The starting design is an antibody Fv set against a Barwin domain-containing protein from Cryptococcaceae. None of these antibodies has been made or assayed: structures and binding effects alike are predictions.

Target sequence: MFTKAIFATLAALSVVSAAPSFEKRDDSQGTATYYTASGVGACGSTISDSDYIVAMNAAQYDSSVCNKQIWTWNAATQRLAFATVVDLCPSCSSGDLDLSTSLFSYLSDGNLDQGVFDVKWGFA

Starting design: VH: QVQLVQSGAEVKKPGSSVKVSCKASGYTFTDYGISWVRQAPGQGLEYLGIIPSHNGLANYNEKFKGRVTITADKSTSTAYMELSSLRSEDTAVYYCARVTYDPEEDDFEMDVWGQGTMVTVSS VL: DVVMTQSPLSLPVTLGQPASISCRSSQSLVDSDGDTYLYWFQQRPGQSPRRLIYKVSNRVSGVPDRFSGSGSGTDFTLKISRVEAEDVGVYYCMQDLYKPPTFGQGTKLEIK

Antibody residues are marked HC (heavy chain) or LC (light chain) and numbered sequentially along each chain; unmarked residues belong to the target.

The heavy chain covers a face of the target's strands. CDR-H2 lies against Gln69, Phe82 and the loop residue Tyr52, while CDR-H3 rests on Trp71, Trp73 and Leu80 and forms salt bridges with Lys120 and Arg25. The light chain holds the loop from Glu23 to Arg25, partly through main-chain hydrogen bonds from CDR-L3.

## Trial 1: HC 52 and 53

HC Pro52Asn + HC Ser53Pro moves a proline one place along CDR-H2. The original proline rests on Gln69 and Phe82, and the serine only grazes Phe82. Predicted binding is reduced. The asparagine keeps Phe82 but loses Gln69, and the new proline finds no stable partner. Relocating so rigid a residue may strain the loop.

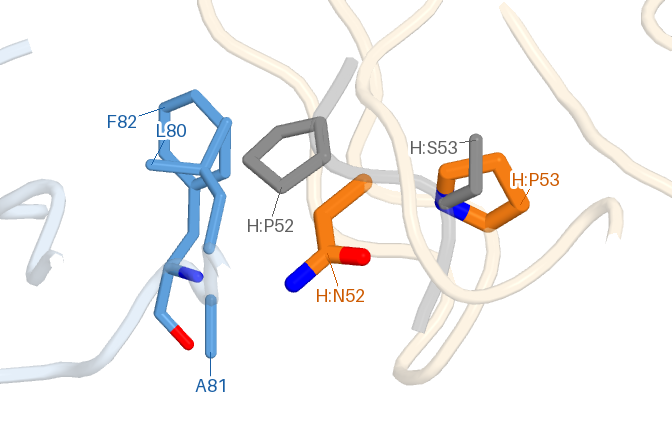
HC Pro52Asn + HC Ser53Pro near Leu80 and Phe82, with the old binder laid onto the new pose, old side chains gray, new ones orange and target residues blue. Each close-up shows one of several predicted models, with close polar atoms joined by dashes; the text counts only contacts that most of the models share.

## Trial 2: HC 106 and 107

HC Asp106Trp + HC Asp107Glu replaces the aspartates that pair with Lys120 and Arg25, respectively. The change is computed to be unfavorable. Tryptophan leans on Lys120 but cannot balance its charge, and the longer glutamate hardly meets Arg25. Losing both salt bridges is the likely cost.

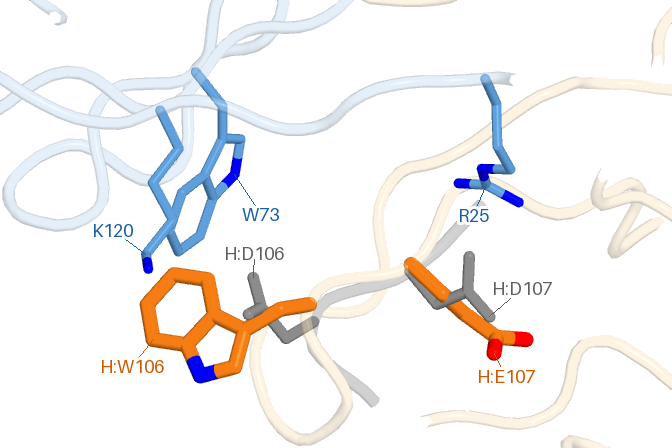
HC Asp106Trp + HC Asp107Glu with Arg25, Trp73 and Lys120.

## Trial 3: HC 101 and 108

HC Tyr101Trp + HC Phe108Val alters two rings that sit on Trp71 and Leu80, the tyrosine also reaching Trp73. This is predicted to be severely damaging. The variant cannot be placed reliably, so its contacts are unknown. Enlarging one side chain while shrinking the other may spoil the fit to this hydrophobic patch.

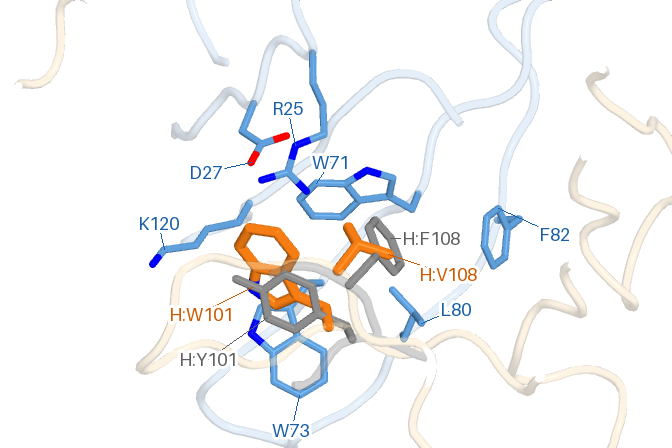
HC Tyr101Trp + HC Phe108Val with Trp71, Trp73 and Leu80.

## Trial 4: HC 108 and LC 97

In HC Phe108Leu + LC Leu97Tyr, the outgoing phenylalanine touches Trp71 and Leu80, while the outgoing leucine touches Lys24 and shares a backbone hydrogen bond with Arg25. Predicted binding is improved, and this becomes the current lead.

LC Tyr97 keeps that bond and lies against both Lys24 and Arg25. HC Leu108 retains Trp71, though the salt bridge from LC Asp31 to Lys24 disappears. An aromatic ring along two long, basic side chains plausibly helps, but neither mutation is tested alone.

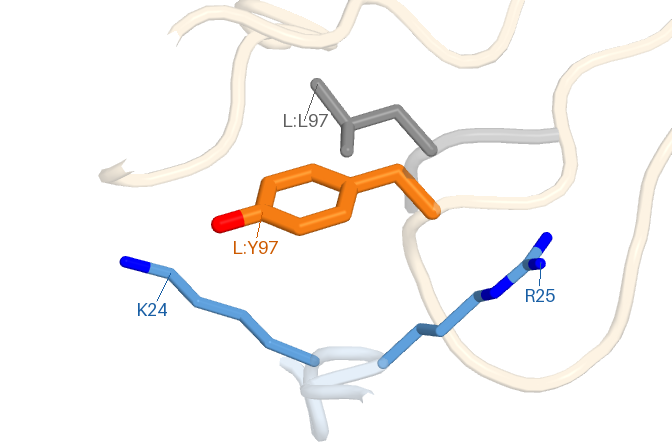
LC Leu97Tyr beside Lys24 and Arg25.

## Trial 5: HC 101 and LC 96

HC Tyr101Ala + LC Asp96Glu changes the ring on Trp71 and Trp73 and an acid paired with Arg25. Predicted binding is sharply reduced. The antibody shifts, alanine reaches only Trp73, and glutamate scarcely contacts Arg25. The ring may be needed to seat CDR-H3, although the salt bridge is lost in the same step.

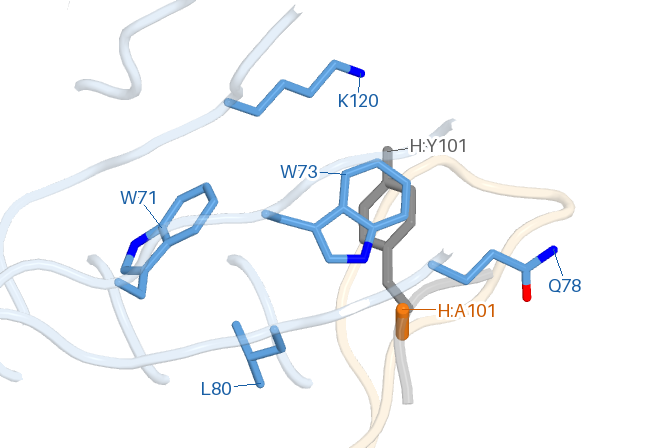
HC Tyr101Ala with Trp71, Trp73 and Lys120.

## Trial 6: HC 52 and LC 96

HC Pro52Asp + LC Asp96Ser replaces the proline on Phe82 and the same partner of Arg25. The pair is computed to be favorable and is carried forward.

HC Asp52 stays against Phe82 and adds a hydrogen bond to its backbone, while LC Ser96 holds Arg25 by a hydrogen bond. HC Thr30 and HC His54 gain contacts with Tyr106, and HC Asn55 with Tyr52. A polar anchor on the strand may settle the neighboring loops, though the serine could also contribute.

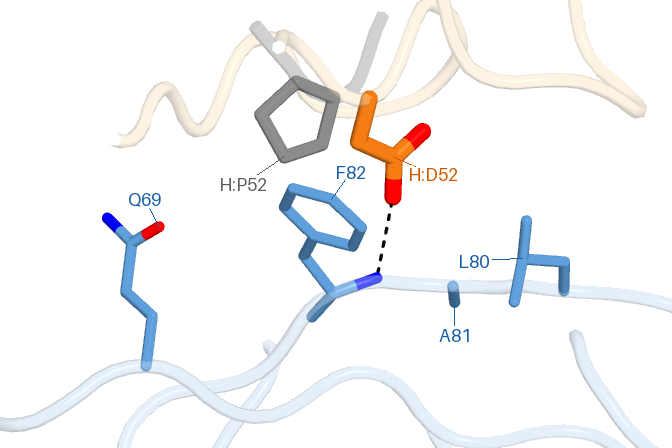
HC Pro52Asp near Gln69, Ala81 and Phe82.

## Trial 7: LC 27 and 98

LC Gln27Phe + LC Tyr98Gln changes two residues on Phe22, the tyrosine also touching Lys24. The result is computed to be strongly unfavorable. The new glutamine keeps both of the tyrosine's partners, but the phenylalanine has no lasting contact. The pose moves, HC Asp31 loses its bond to Tyr106, and LC Asp33 approaches the like-charged Asp26. The local contacts do not explain so large a penalty.

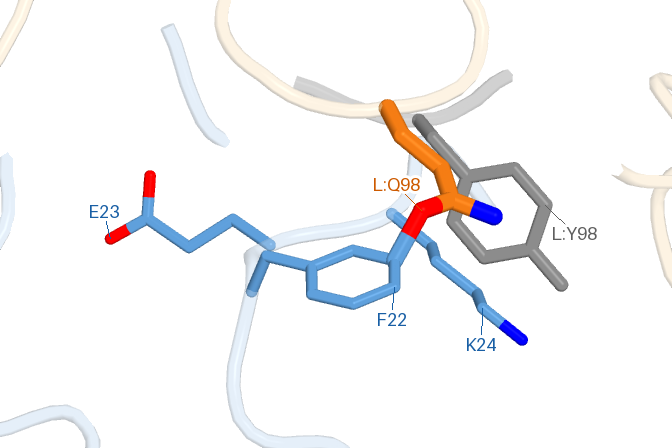
LC Tyr98Gln with Phe22, Glu23 and Lys24.

## Trial 8: HC 57 and 100

HC Leu57Ile + HC Thr100Ser modifies a leucine on Phe82 and Ala83 and a threonine that brushes Leu80. The pair is predicted to be damaging. Isoleucine adds Gln69 to the leucine's contacts, while serine has no steady partner. Hydrogen bonds from the HC Ala58 backbone to Gln69 and from HC Asp31 to Tyr106 are lost, perhaps because branching nearer the backbone nudges the loops.

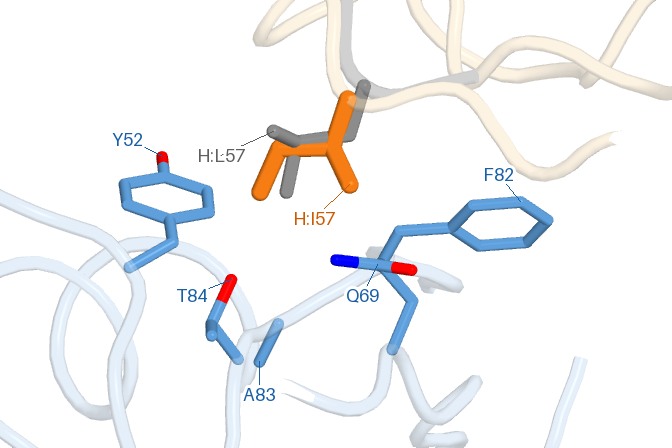
HC Leu57Ile among Gln69, Phe82 and Ala83.

## Trial 9: LC 37 and 98

LC Tyr37Leu + LC Tyr98Gly replaces one ring on Arg25 and another on Phe22 and Lys24. Predicted binding is greatly reduced. Neither replacement engages the target, and the antibody slides, losing the CDR-L3 backbone bonds to Glu23 and Arg25 and the bridge from HC Asp107 to Arg25. Loss of support around Arg25 is a plausible cause, though the mutations are not separated here.

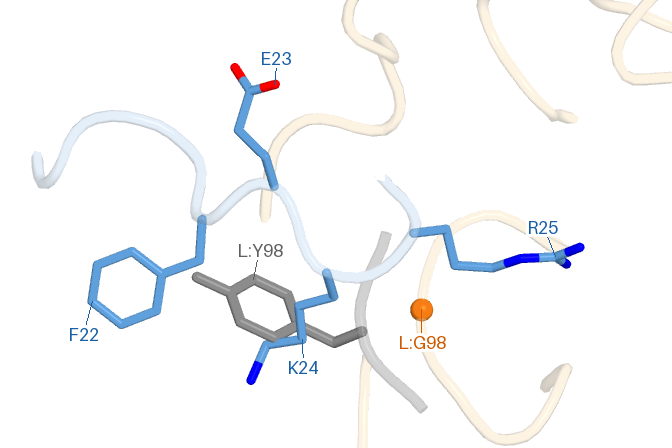
LC Tyr98Gly beside the loop from Phe22 to Arg25.

## Trial 10: HC 101 and LC 37

HC Tyr101Phe + LC Tyr37Phe takes the hydroxyl from two tyrosines, the first now touching Trp71, Trp73 and Lys120, the second Arg25. This is predicted to be highly damaging. LC Phe37 stays on Arg25, but HC Phe101 moves to Leu80 and Phe82 in an altered pose, and HC Asp106 loses Lys120. The HC Tyr101 hydroxyl may help hold its ring in register.

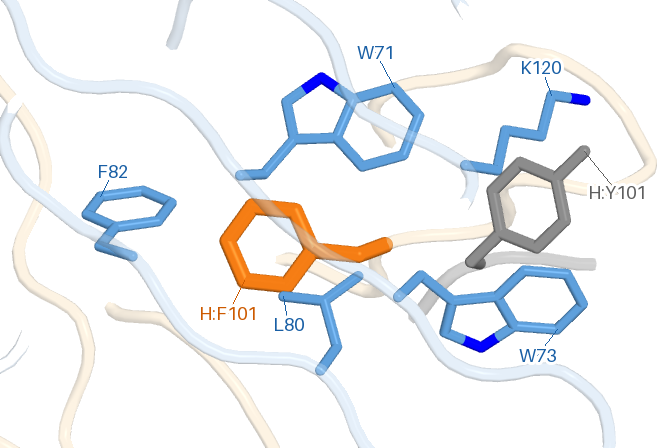
HC Tyr101Phe with Trp71, Trp73, Leu80, Phe82 and Lys120.

## Trial 11: HC 52 and LC 37

HC Asp52Ile + LC Tyr37Asn replaces the aspartate bonded to the Phe82 backbone and the ring on Arg25. The combination is computed to be unfavorable. Isoleucine lies on Gln69 and Phe82, but its side chain cannot hydrogen bond, and asparagine lets go of Arg25. New bonds from HC Asn55 to Gln69 and Thr84 apparently fail to compensate.

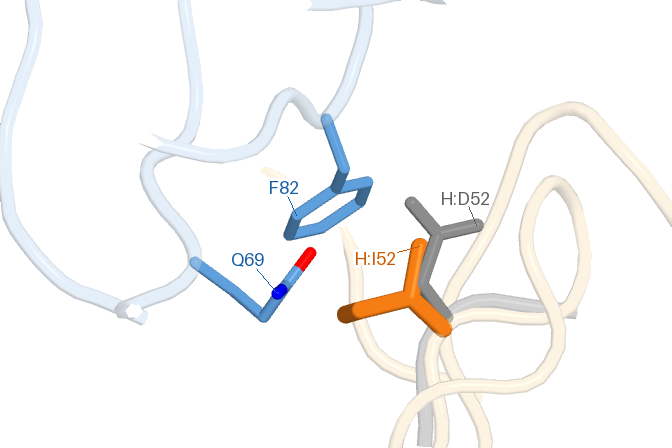
HC Asp52Ile near Gln69 and Phe82, with the old binder laid onto the new pose.

## Trial 12: LC 96 and 99

In LC Ser96Glu + LC Lys99Leu, the serine starts out bonded to Arg25. The lysine holds Glu23 by a salt bridge and a backbone bond, and also bonds to the Ala124 backbone. Predicted binding is essentially unchanged, so the current lead stays.

Glutamate forms a salt bridge with Arg25, while leucine keeps the backbone bond to Glu23 and rests on Glu23, Phe123 and Ala124. Gains and losses may simply cancel.

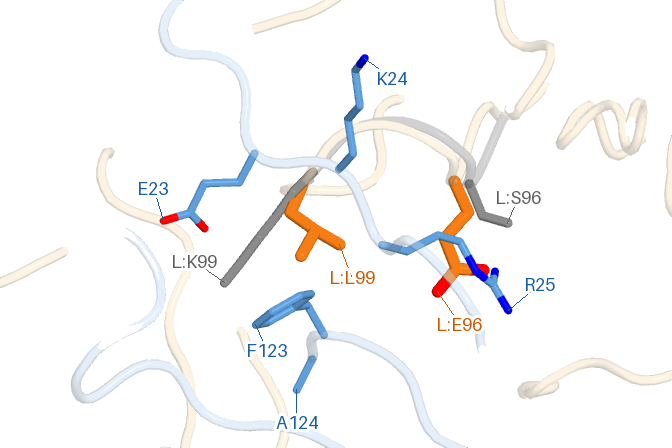
LC Ser96Glu + LC Lys99Leu with Glu23, Arg25, Phe123 and Ala124.

## Trial 13: HC 101 and 106

HC Tyr101Phe + HC Asp106Ser changes the ring on Trp71, Trp73 and Lys120 along with the acid paired to that lysine. Predicted binding is much reduced. In a shifted pose, phenylalanine keeps only Trp71 and serine bonds to Asp27. Both variants with HC Phe101 fare poorly, which points toward the hydroxyl, although each carries a second mutation.

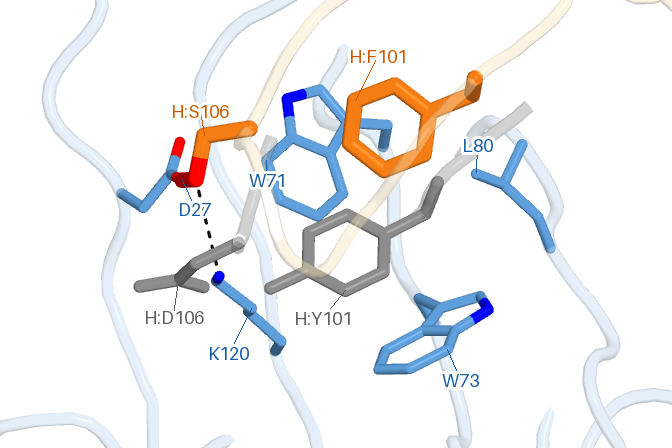
HC Tyr101Phe + HC Asp106Ser with Asp27, Trp71 and Lys120.

## Trial 14: HC 55 and 108

HC Asn55Tyr + HC Leu108Lys replaces an asparagine that touches Tyr52 and bonds to the Phe82 backbone, and a leucine on Trp71. This is computed to be very unfavorable. No dependable pose emerges, so crowding at HC 55 or a positive charge in the hydrophobic patch are only guesses at the cause.

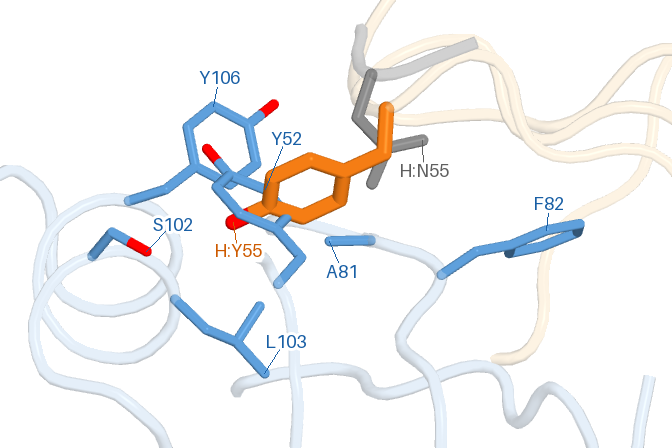
HC Asn55Tyr near Tyr52, Phe82 and Tyr106, with the variant laid onto the earlier design's pose.

## Trial 15: HC 33 and LC 96

HC Gly33Phe + LC Ser96Asp changes a glycine that just skims Leu80 and returns the serine bonded to Arg25 to aspartate. The pair is predicted to be advantageous and becomes the current lead.

The phenylalanine spans Trp71, Leu80, Ala81 and Phe82, and the aspartate regains its salt bridge with Arg25. HC Asp31 trades its bond to Tyr106 for a salt bridge with Arg79. The ring probably fills vacant space over the hydrophobic strands, though the restored charge may share the credit.

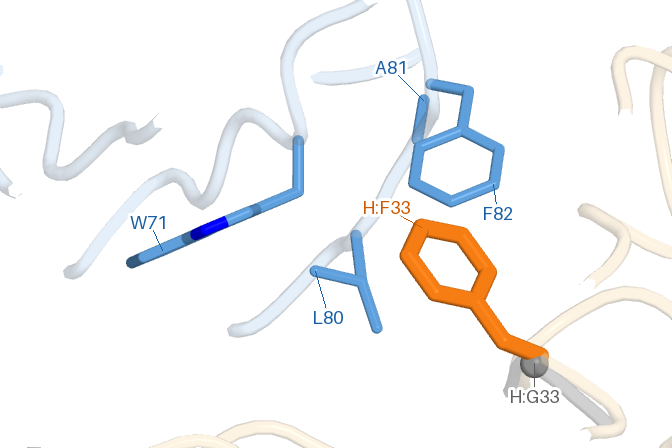
HC Gly33Phe with Trp71, Leu80, Ala81 and Phe82.

## Trial 16: LC 98 and 99

LC Tyr98Gly + LC Lys99Asp replaces the ring on Phe22 and Lys24 and the lysine holding Glu23 and Ala124. The change is predicted to be tolerated, with no clear gain, and is not kept. Both new residues make only glancing contact. LC Ser32 gains a bond to Asp26, but LC Asp31 and LC Asp33 also approach that acid. The contacts do not readily explain the tolerance; perhaps this end of CDR-L3 contributes little in this background.

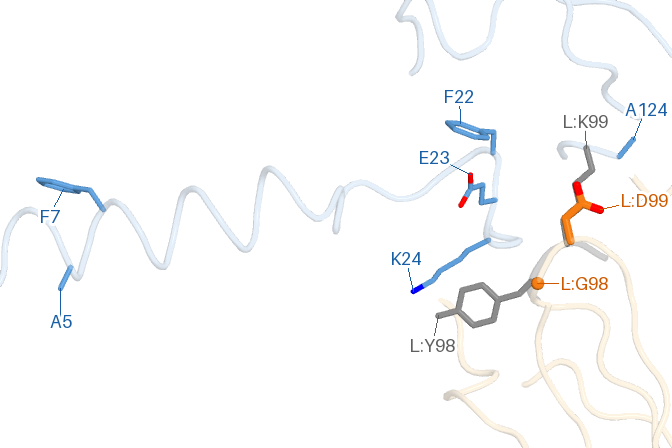
LC Tyr98Gly + LC Lys99Asp with Phe22, Glu23, Lys24 and Ala124.

## Trial 17: HC 101 and 108

HC Tyr101His + HC Leu108Glu changes the tyrosine that lies on Trp71 and Trp73 and now hydrogen bonds to Lys120, and the leucine on Trp71 and Leu80. Predicted binding is reduced. Histidine keeps both tryptophans but loses Lys120, and glutamate leaves the hydrophobic patch to pair with Arg25. That salt bridge seems not to repay the lost contacts.

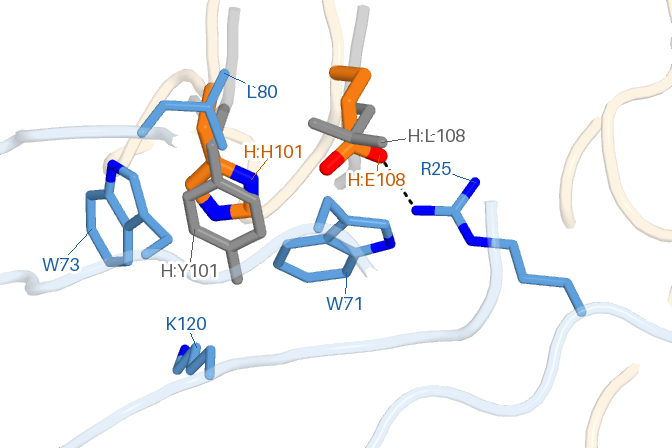
HC Tyr101His + HC Leu108Glu with Arg25, Trp71, Trp73, Leu80 and Lys120.

## The resulting design

The best design is the lead from trial 15, whose predicted binding is greatly improved over the start and whose interface is modelled with confidence. It carries HC Gly33Phe + HC Pro52Asp + HC Phe108Leu + LC Leu97Tyr, with LC 96 back at its original aspartate.

Final design: VH: QVQLVQSGAEVKKPGSSVKVSCKASGYTFTDYFISWVRQAPGQGLEYLGIIDSHNGLANYNEKFKGRVTITADKSTSTAYMELSSLRSEDTAVYYCARVTYDPEEDDLEMDVWGQGTMVTVSS VL: DVVMTQSPLSLPVTLGQPASISCRSSQSLVDSDGDTYLYWFQQRPGQSPRRLIYKVSNRVSGVPDRFSGSGSGTDFTLKISRVEAEDVGVYYCMQDYYKPPTFGQGTKLEIK

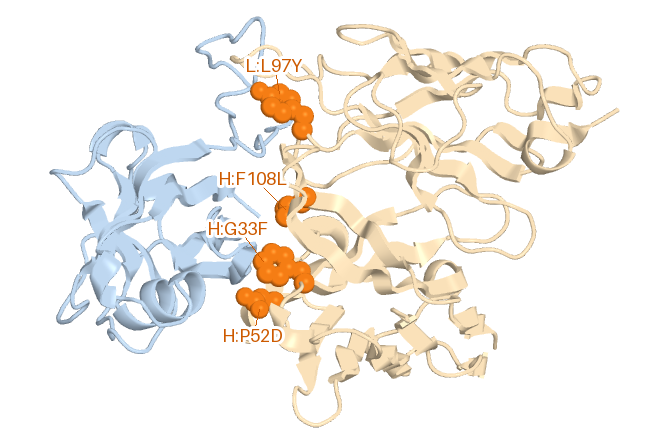
The whole final complex, with the target pale blue, the binder pale orange and side chains that differ from the start as orange spheres.

## What this target wants

Because the mutations come in pairs, preferences at single positions are inferences. Over Trp71, Trp73, Leu80 and Phe82, the predictions favor hydrophobic cover: phenylalanine at HC 33, leucine at HC 108 and especially tyrosine at HC 101, where every variant with a replacement fares worse. Beside this patch, they favor small polar residues, HC Asp52 and HC Asn55, that bond to the Phe82 backbone.

At the target's basic residues, they favor HC Asp106 against Lys120, and HC Asp107 with the rings of LC Tyr37 and LC Tyr97 around Arg25. LC 96 is more permissive, with aspartate, serine and glutamate each acceptable in some setting, and LC 98 and 99 can vary in some combinations.

The predictions argue against moving the CDR-H2 proline to HC 53, putting a charge at HC 108, removing the ring at LC 37, or giving up the CDR-H3 salt bridges. They also counsel care with conservative swaps such as tyrosine to phenylalanine or leucine to isoleucine, which here come with lost hydrogen bonds elsewhere in the interface.